Nanobody mutations against a Chitiniphilus superoxide dismutase family protein

The target is a superoxide dismutase family protein from Chitiniphilus, possibly one domain of it.

Target sequence: MKHLSLLLAAAFSLPALAATAPPITQLSPASGSQVRGGVTLIDTADGLRVAGEITGLSPGAHGFHVHVRGNCSAPDASSAGDHYNPDAHPHGDPDPSRHHAGDLGNIEADAQGRATVAVVVPGLTAADLKGRALVVHDKPDDLRTQPSGASGDRIACGVIH

Starting nanobody (VHH): QVQLQESGGGLVQAGGSLRLSCAKSGRTSIVAATGWFRQAPGKEREFVAAILWASGTTNYADSVKGRFTILRDKGMNTAYLQMNSLEPEDTAVYYCAASYLQYLRGGGAHFWGQGTQVTVSS

The predicted pose of the binder on its target:
């Protein structure tokens, strides 16, 4: 029987791929805000890709930082401790080899209070941040004031697993 | 490393228009924001405009709002600055700038172009 043939081997679509979905760091409100969101942290050849969406923000720029302790239990997220700065580099240093490991800059919220997170941070890996916290601040990071860029209160926090 | 190459500068009469281009090459995947600064003789370099690469969100200096428009073409890795209603005070060297962070206003640039001269004659 010669019946083999023509099968559309629509191979495809193996999004399967999608590989093992990277863990989502979910951010929950702090300091009485309604800010929440989720991001993934993925190692790439060019650095750590941090991607996702945060909602409930006032329009404009908000500081976005890694903090030392993966503990978001305090209502104001003070339990997350200070900015993560293992090499004691100045906040906002423009040299990629000298910036804080915890400096993710700002996220920009639109008129509906949504911010797209989309950065690739050179020299950083997911392992570097495991066990730390991601924190969104109520004010913009001015990228110069030490240690926090004058970013204000912590309005969302999520543990990086 | 990211390289930025400006083009499109030149001489234009007041009231005229000019379009600058900034082509990115190298490790362009790390660029989260692209924009323009300018420096007139004897002055400090000042922010002009920025665009966030993923979202397309834009930001402008007050002095250029309504006259300048920043645009991006992600497929060409190129940002554009459309400058309309040009004034003699817009005369400067215009620098393309980029950052791996989603913020460029206030001096957060990590990469700079060589600059292109824009001269607005009265």
């Amino acid at each position: 029987m010669k019946h083999l043939s023509l099968l559309l081997a629509a191979a495809f679509s193996l999004p399967a791929l999608a590989a093992t979905a990277p863990p989502i760091t979910q951010l929950s409100p702090a300091s009485g805000s309604q800010v929440r969101g989720g991001v993934t942290l993925i190692d790439t050849a060019d650095g750590l890709r941090v991607a996702g969406e945060i909602t409930g923000l006032s329009p404009g720029a908000h500081g976005f930082h890694v903090h030392v302790r993966g503990n978001c239990s305090a209502p104001d997220a003070s339990s997350a401790g200070d900015h993560y700065n293992p090499d004691a580099h100045p906040h906002g240093d423009p040299d990629p080899s000298r910036h804080h490991a915890g400096d993710l800059g700002n996220i920009e919220a639109d008129a509906q209070g949504r911010a797209t997170v989309a950065v690739v941070v050179p020299g950083l890996t997911a392992a570097d941040l495991k066990g730390r916290a991601l924190v969104v601040h109520d004010k913009p990071d001015d990228l110069r004031t030490q240690p926090s860029g004058a970013s204000g209160d912590r309005i969302a926090c999520g543990v990086i697993h | 490393q990211v390289q930025l190459q400006e083009s499109g500068g030149g001489l234009v009469q007041a009231g005229g228009s000019l379009r600058l281009s900034c082509a990115k090459s190298g490790r362009t995947s790390i660029v989260a924001a692209t924009g323009w600064f300018r420096q007139a003789p004897g002055k400090e370099r000042e922010f002009v405009a920025a665009i966030l690469w993923a979202s397309g969100t834009t930001n402008y200096a007050d002095s250029v709002k309504g006259r300048f428009t920043i645009l991006r073409d992600k497929g060409m890795n190129t940002a554009y600055l459309q400058m309309n209603s040009l004034e003699p005070e817009d005369t400067a060297v215009y620098y393309c700038a980029a950052s791996y962070l989603q913020y460029l206003r206030g001096g957060g640039a990590h990469f700079w172009g060589q600059g292109t001269q824009v001269t607005v004659s009265s």

The site spans the target's strands around Asn106 and Val119 and their neighbouring loops. Numbering is sequential along each chain rather than by an antibody scheme. All structures and effects come from computer prediction, with nothing measured experimentally. Each mutant is made from, and compared with, the parent, the best nanobody so far.

Mutant 1. p.Ser29Tyr replaces a CDR1 serine that hydrogen-bonds to target Asp46. The predicted effect is strongly negative. No reliable binding arrangement emerges, perhaps because tyrosine holds its hydroxyl too far out and crowds the aspartate.

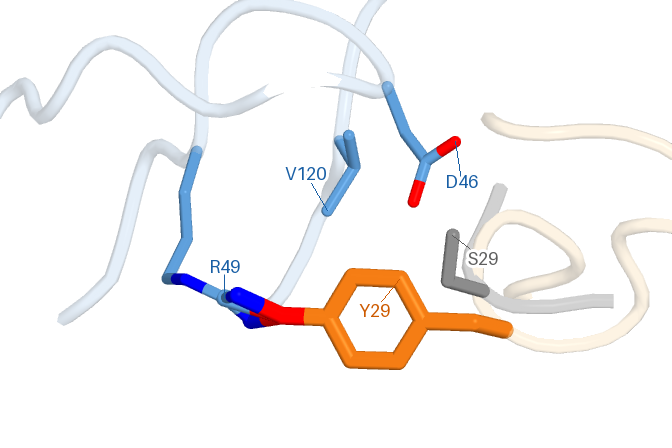
p.Ser29Tyr near target Asp46, Arg49 and Val120, with the old side chain gray, the new one orange and target residues blue. These views use one predicted model apiece and draw its polar contacts as dashes; the text follows the consensus of the predictions, so the two can differ.

Mutant 2. p.Tyr100Asn, p.Gln102Ser and p.His110Asn alter CDR3. Tyr100 lies against target Pro96, His99 and Pro122, hydrogen-bonding to His99. Gln102 contacts target Val117, Ala118 and Val119 and hydrogen-bonds to the backbone of Thr116 and Ala118, while His110 meets target Pro94. This mutant is far less likely to bind, by the model. Its placement is uncertain; the smaller side chains probably surrender too much contact.

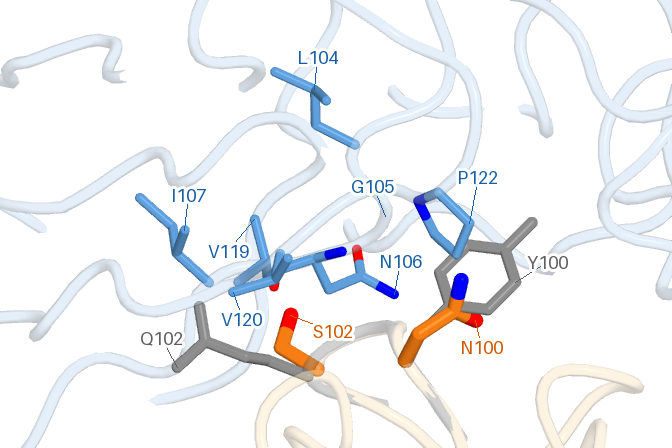
p.Gln102Ser and p.Tyr100Asn, overlaid on the parent's pose, near target Asn106, Val119 and Pro122.

Mutant 3. p.Ile30Arg changes a CDR1 residue resting on target Asp46 and Val120, and p.Ser99Ala a CDR3 residue without persistent contact. The pair is predicted to diminish binding greatly. The model cannot settle on a complex. Arginine may fit poorly against the valine, though an effect of Ala99 on loop shape remains possible.

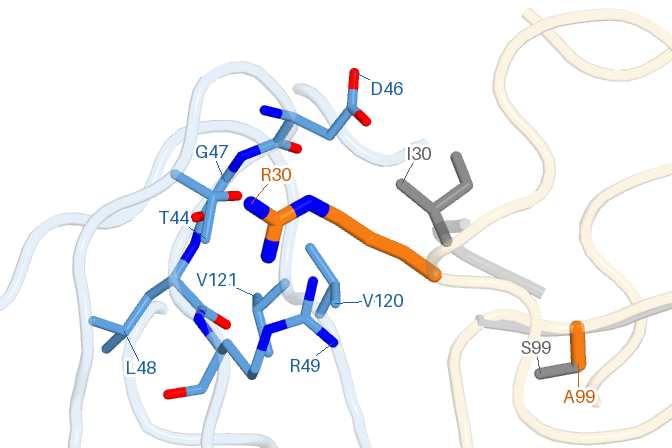
p.Ile30Arg and p.Ser99Ala, overlaid on the parent's pose, near target Asp46, Arg49 and Val120.

Mutant 4. p.Arg27Glu reverses a CDR1 charge salt-bridged to target Asp46, and p.Ala109Arg enlarges a CDR3 residue grazing target Pro94. The predicted effect is negative and large. No dependable pose remains. Repulsion between Glu27 and the aspartate is plausible, but either mutation could be responsible.

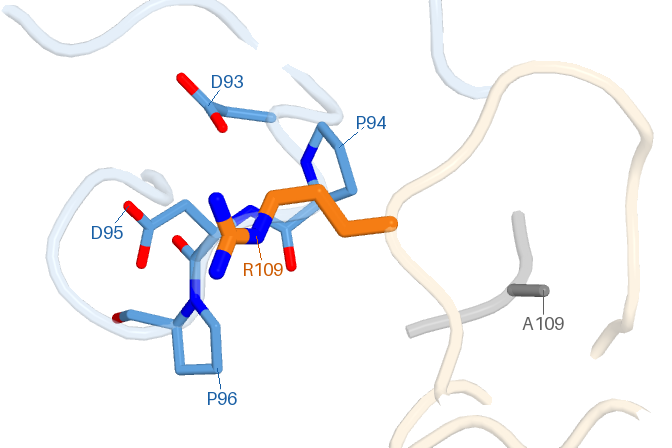
p.Ala109Arg, overlaid on the parent's pose, beside target Asp93, Pro94, Asp95 and Pro96.

Mutant 5. p.Ala54Trp affects a CDR2 residue brushing target Thr116 and Ala118, and p.Gly106Trp a CDR3 glycine whose backbone hydrogen-bonds to target Arg144. By the model, this mutant is less likely to bind. Its docking is unresolved, possibly because the indoles lack room or the loop needs glycine's flexibility.

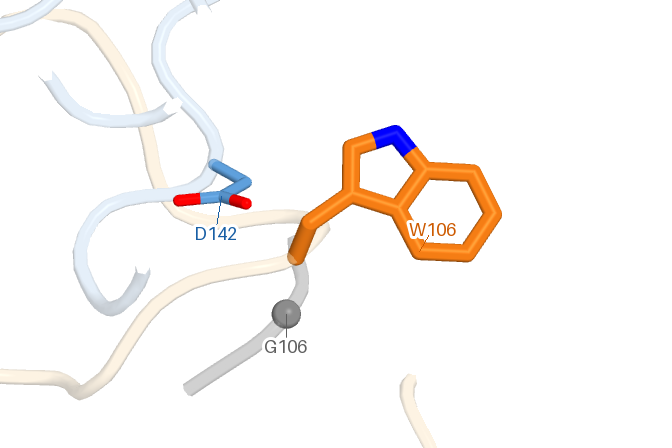
p.Gly106Trp near target Asp142.

Mutant 6. p.Tyr100Trp, p.Gln102Tyr and p.Tyr103Phe change the ring beside target His99, the amide bonded to the target strand, and the ring against target Asn106 and Leu143. Together they are predicted to diminish binding sharply. No trustworthy complex appears, suggesting that aromatic bulk cannot replace the original shapes and polar groups.

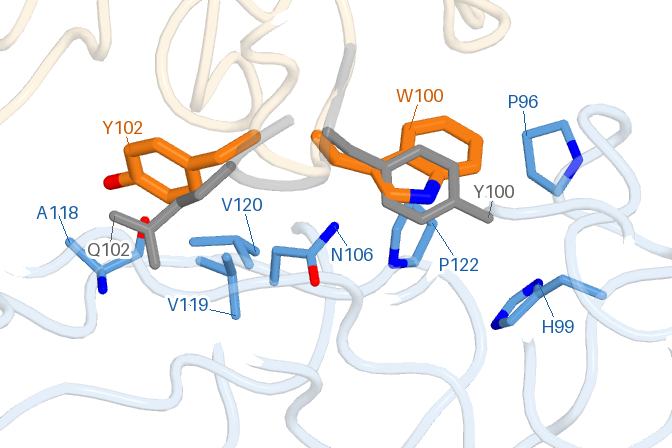
p.Gln102Tyr and p.Tyr100Trp, overlaid on the parent's pose, near target His99, Ala118 and Val119.

Mutant 7. p.Thr57Ile replaces a CDR2 threonine that only skims target Glu108. The predicted effect is positive. Ile57 rests against both Glu108 and Asp110 of the target, and its longer hydrocarbon side chain probably covers their nonpolar stems better. This mutant becomes the parent.

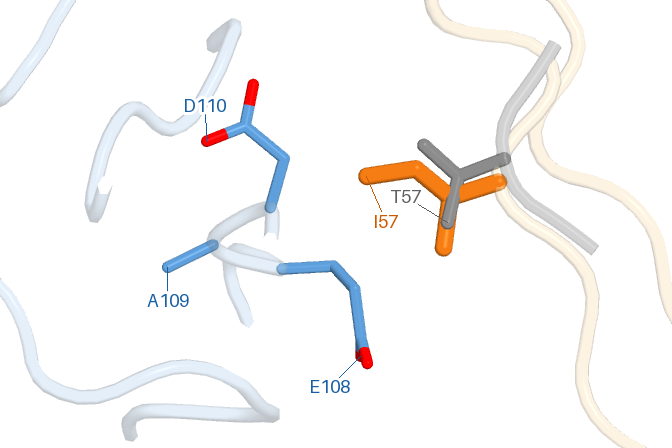
p.Thr57Ile beside target Glu108, Ala109 and Asp110.

Mutant 8. p.Ile30Leu alters the residue now touching target Asp46, Val120 and Pro122, and p.Leu52His a CDR2 residue against target Glu108. The mutant is much less likely to bind, by the model. Leu30 loses Val120, His52 keeps Glu108, and binder Ala32 gains target Val119. Altered branching at 30 or added polarity at 52 could explain the loss.

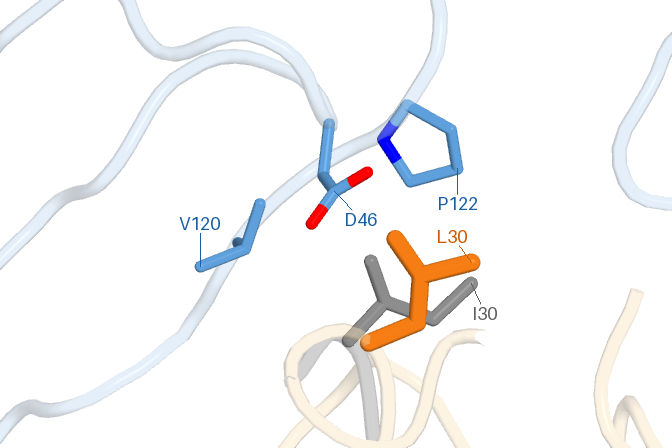
p.Ile30Leu with target Asp46, Val120 and Pro122.

Mutant 9. p.Ser29Val, p.Ile57Leu and p.Gly106Glu change residues that contact target Asp46, the Glu108/Asp110 pair and Arg144, respectively. The predicted effect is strongly negative. The nanobody shifts: Val29 touches Asp46 without a hydrogen bond, Leu57 keeps both neighbours, and Glu106 makes no lasting contact. The missing hydrogen bonds may matter most.

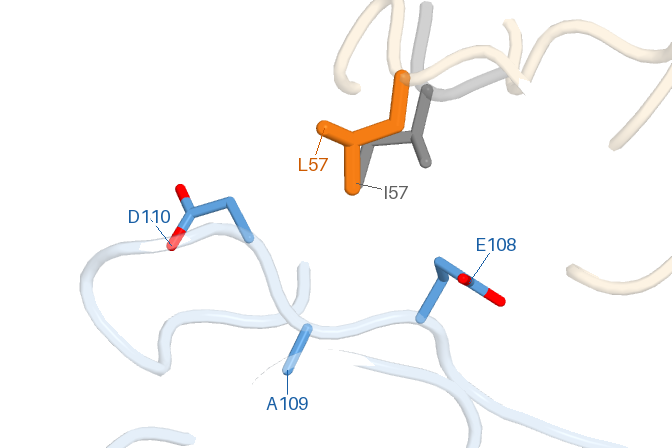
p.Ile57Leu beside target Glu108, Ala109 and Asp110.

Mutant 10. p.Ile57Thr restores the threonine near target Glu108, p.Leu101Arg replaces a CDR3 leucine against target Leu104 and Gly105, and p.Gln102Phe removes the strand-bonding amide. The combination is predicted to diminish binding severely. The model finds no convincing placement, plausibly because a charge enters a nonpolar contact and phenylalanine cannot supply the amide's hydrogen bonds.

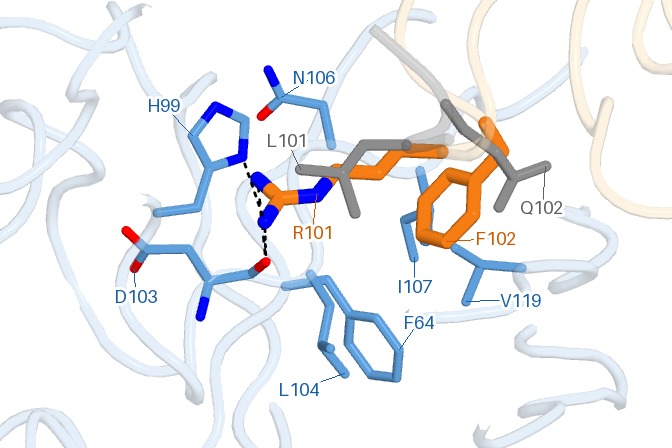
p.Gln102Phe and p.Leu101Arg near target Leu104, Asn106 and Val119.

Mutant 11. p.Tyr100Ser removes the ring lying among target Pro96, His99, Val121 and Pro122. This alone makes the nanobody far less likely to bind, by the model. The pose becomes unreliable. Serine keeps a hydroxyl but presumably cannot fill this largely nonpolar space.

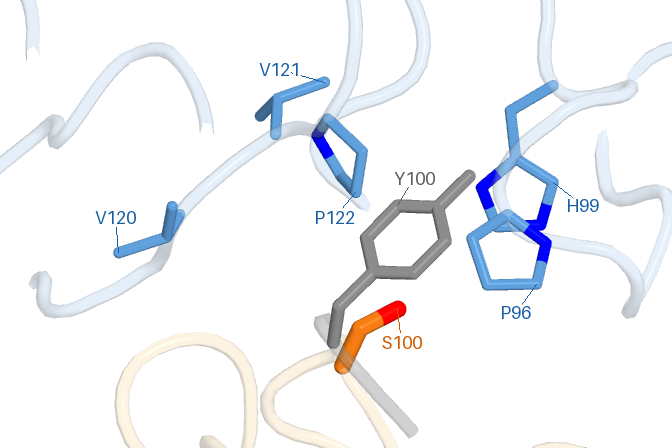
p.Tyr100Ser among target Pro96, His99, Val121 and Pro122.

Mutant 12. p.Leu101Thr shortens the side chain against target Leu104 and Gly105. A large negative effect is predicted. No complex is placed with confidence, suggesting that this patch needs leucine's reach and hydrophobicity.

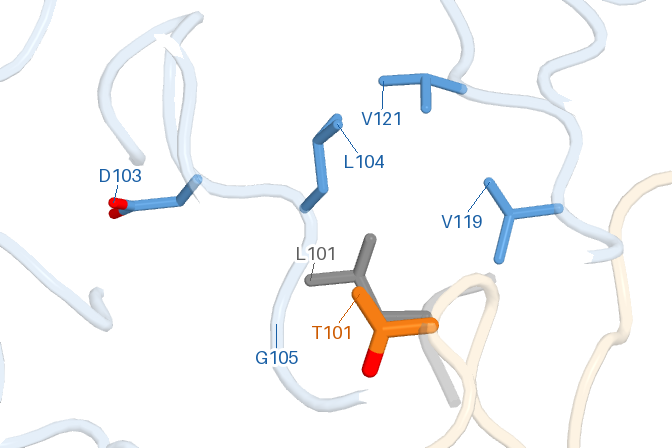
p.Leu101Thr near target Leu104, Gly105 and Val119.

Mutant 13. p.Ser55His changes a CDR2 residue grazing target Thr116, p.Tyr100His the ring beside target His99, and p.Gly106Trp the glycine bonded to target Arg144. These are predicted to diminish binding markedly. The arrangement is uncertain. Histidine may be too small and polar at 100, although Trp106 also features in the unfavorable mutant 5.

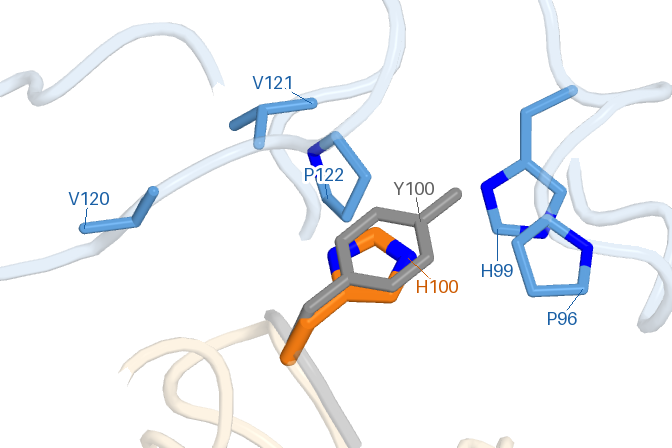
p.Tyr100His among target Pro96, His99, Val121 and Pro122.

Mutant 14. p.Ile57Val trims one carbon from the residue against target Glu108 and Asp110. The predicted effect is strongly negative. Val57 retains only Glu108, and binder His110 loses target Pro94. Like threonine, valine may be too short, though these modest contact changes hardly explain so large a drop.

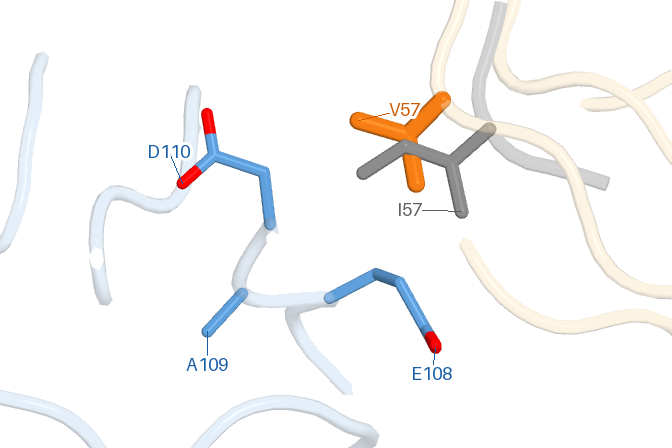
p.Ile57Val beside target Glu108, Ala109 and Asp110.

Mutant 15. p.Ile57Phe and p.Ala109Tyr put rings at the position against target Glu108 and Asp110 and the one skimming target Pro94. The pair is predicted to boost binding. Both positions keep those contacts, while binder Tyr103 gains hydrogen bonds to target Asp103 and Asp141 and touches target Gly105. Binder Gln102 loses target Val117. The benefit may therefore be indirect, through a reseated CDR3. Both mutations enter the parent.

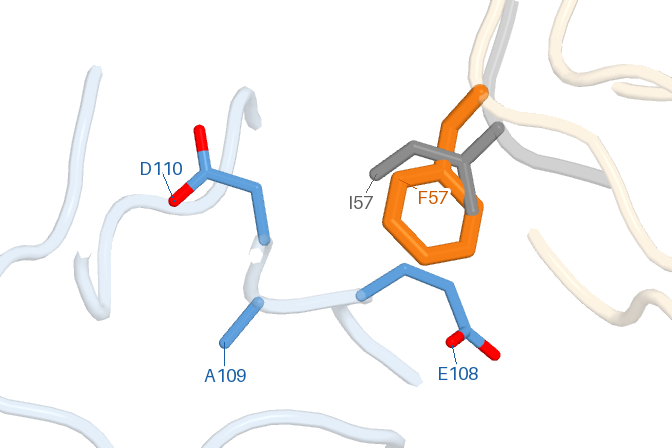
p.Ile57Phe beside target Glu108, Ala109 and Asp110.

Mutant 16. p.Arg27Lys replaces the arginine that salt-bridges target Asp46 and hydrogen-bonds to its backbone, while p.Tyr109Ala removes the ring near target Pro94. This mutant is less likely to bind, by the model. Lys27 only brushes Asp46, binder Gln102 regains target Val117, and binder Tyr103 loses its three new contacts. That reversal hints that Tyr109 helps position CDR3, but the lysine may contribute.

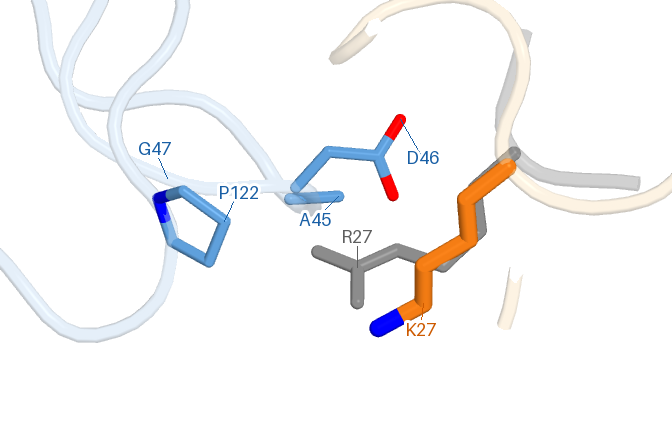
p.Arg27Lys near target Ala45, Asp46 and Gly47.

Mutant 17. p.Leu52Asn changes the leucine against target Glu108, and p.Tyr109Ala again shrinks the residue near target Pro94. The predicted effect is large and negative. Asn52 scarcely reaches Glu108, although binder Asn59 now hydrogen-bonds to it. Binder Leu101 and Tyr103 both lose target Gly105, and Tyr103 loses target Asp103. New contacts with target Ala61 and Val117 apparently cannot offset the reduced nonpolar cover and rearranged CDR3.

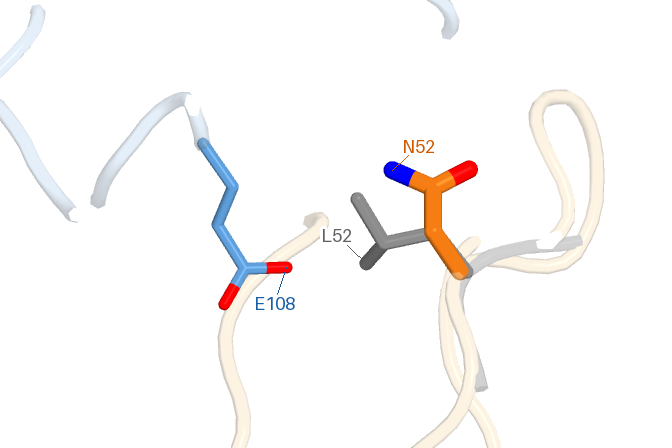
p.Leu52Asn beside target Glu108.

Mutant 18. p.Arg27Lys alters the partner of target Asp46, p.Phe57Ile the ring against target Glu108 and Asp110, and p.Leu104Ile a CDR3 residue also against Glu108. The set is predicted to boost binding. Lys27 touches Asp46 without a salt bridge, both isoleucines contact Glu108 alone, and binder Tyr103 loses its bond to target Asp141. Binder Arg105 now meets target Ala61 and salt-bridges Glu108. That charge pair may explain the gain, though no single mutation can be credited. All three are kept.

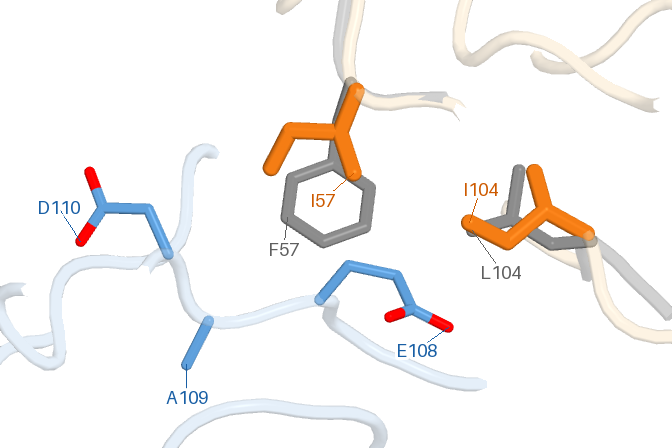
p.Phe57Ile and p.Leu104Ile beside target Glu108, Ala109 and Asp110.

Mutant 18 is the best overall, carrying p.Arg27Lys, p.Thr57Ile, p.Leu104Ile and p.Ala109Tyr relative to the start. By the model, it is far more likely to bind than the starting nanobody, and its interface is confidently predicted.

Final sequence: QVQLQESGGGLVQAGGSLRLSCAKSGKTSIVAATGWFRQAPGKEREFVAAILWASGITNYADSVKGRFTILRDKGMNTAYLQMNSLEPEDTAVYYCAASYLQYIRGGGYHFWGQGTQVTVSS

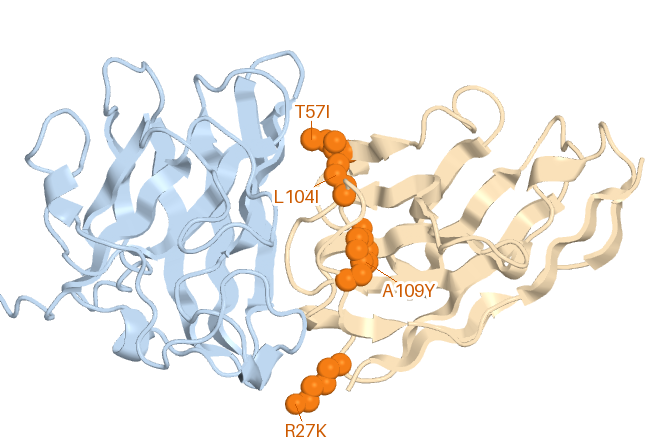
The final complex, with the target pale blue, the binder pale orange and side chains that differ from the start as orange spheres.

The predictions favor a CDR3 with Tyr100 filling the space between target Pro96, His99 and Pro122, and hydrophobic Leu101 against target Leu104 and Gly105. Shrinking either is enough for a large predicted loss. On evidence from combined mutations, they also favor the amide of Gln102 against the target backbone, Tyr103 bonded to target Asp103, and Tyr109 as a possible indirect support.

Around target Glu108, the predictions favor sizeable nonpolar side chains at binder positions 52, 57 and 104, with Arg105 supplying the opposite charge. At 57, isoleucine is preferred to threonine or valine, and phenylalanine appears acceptable. Near target Asp46, they favor small, hydrogen-bonding Ser29, Ile30 reaching target Val120, and a basic residue at 27, whose salt bridge appears dispensable.

Tyrosine at 29 is the clearest further change to avoid. An acid at 27, polar replacements at 52, rings at 102 and larger residues at 106 also look unfavorable, though each is seen only alongside other mutations.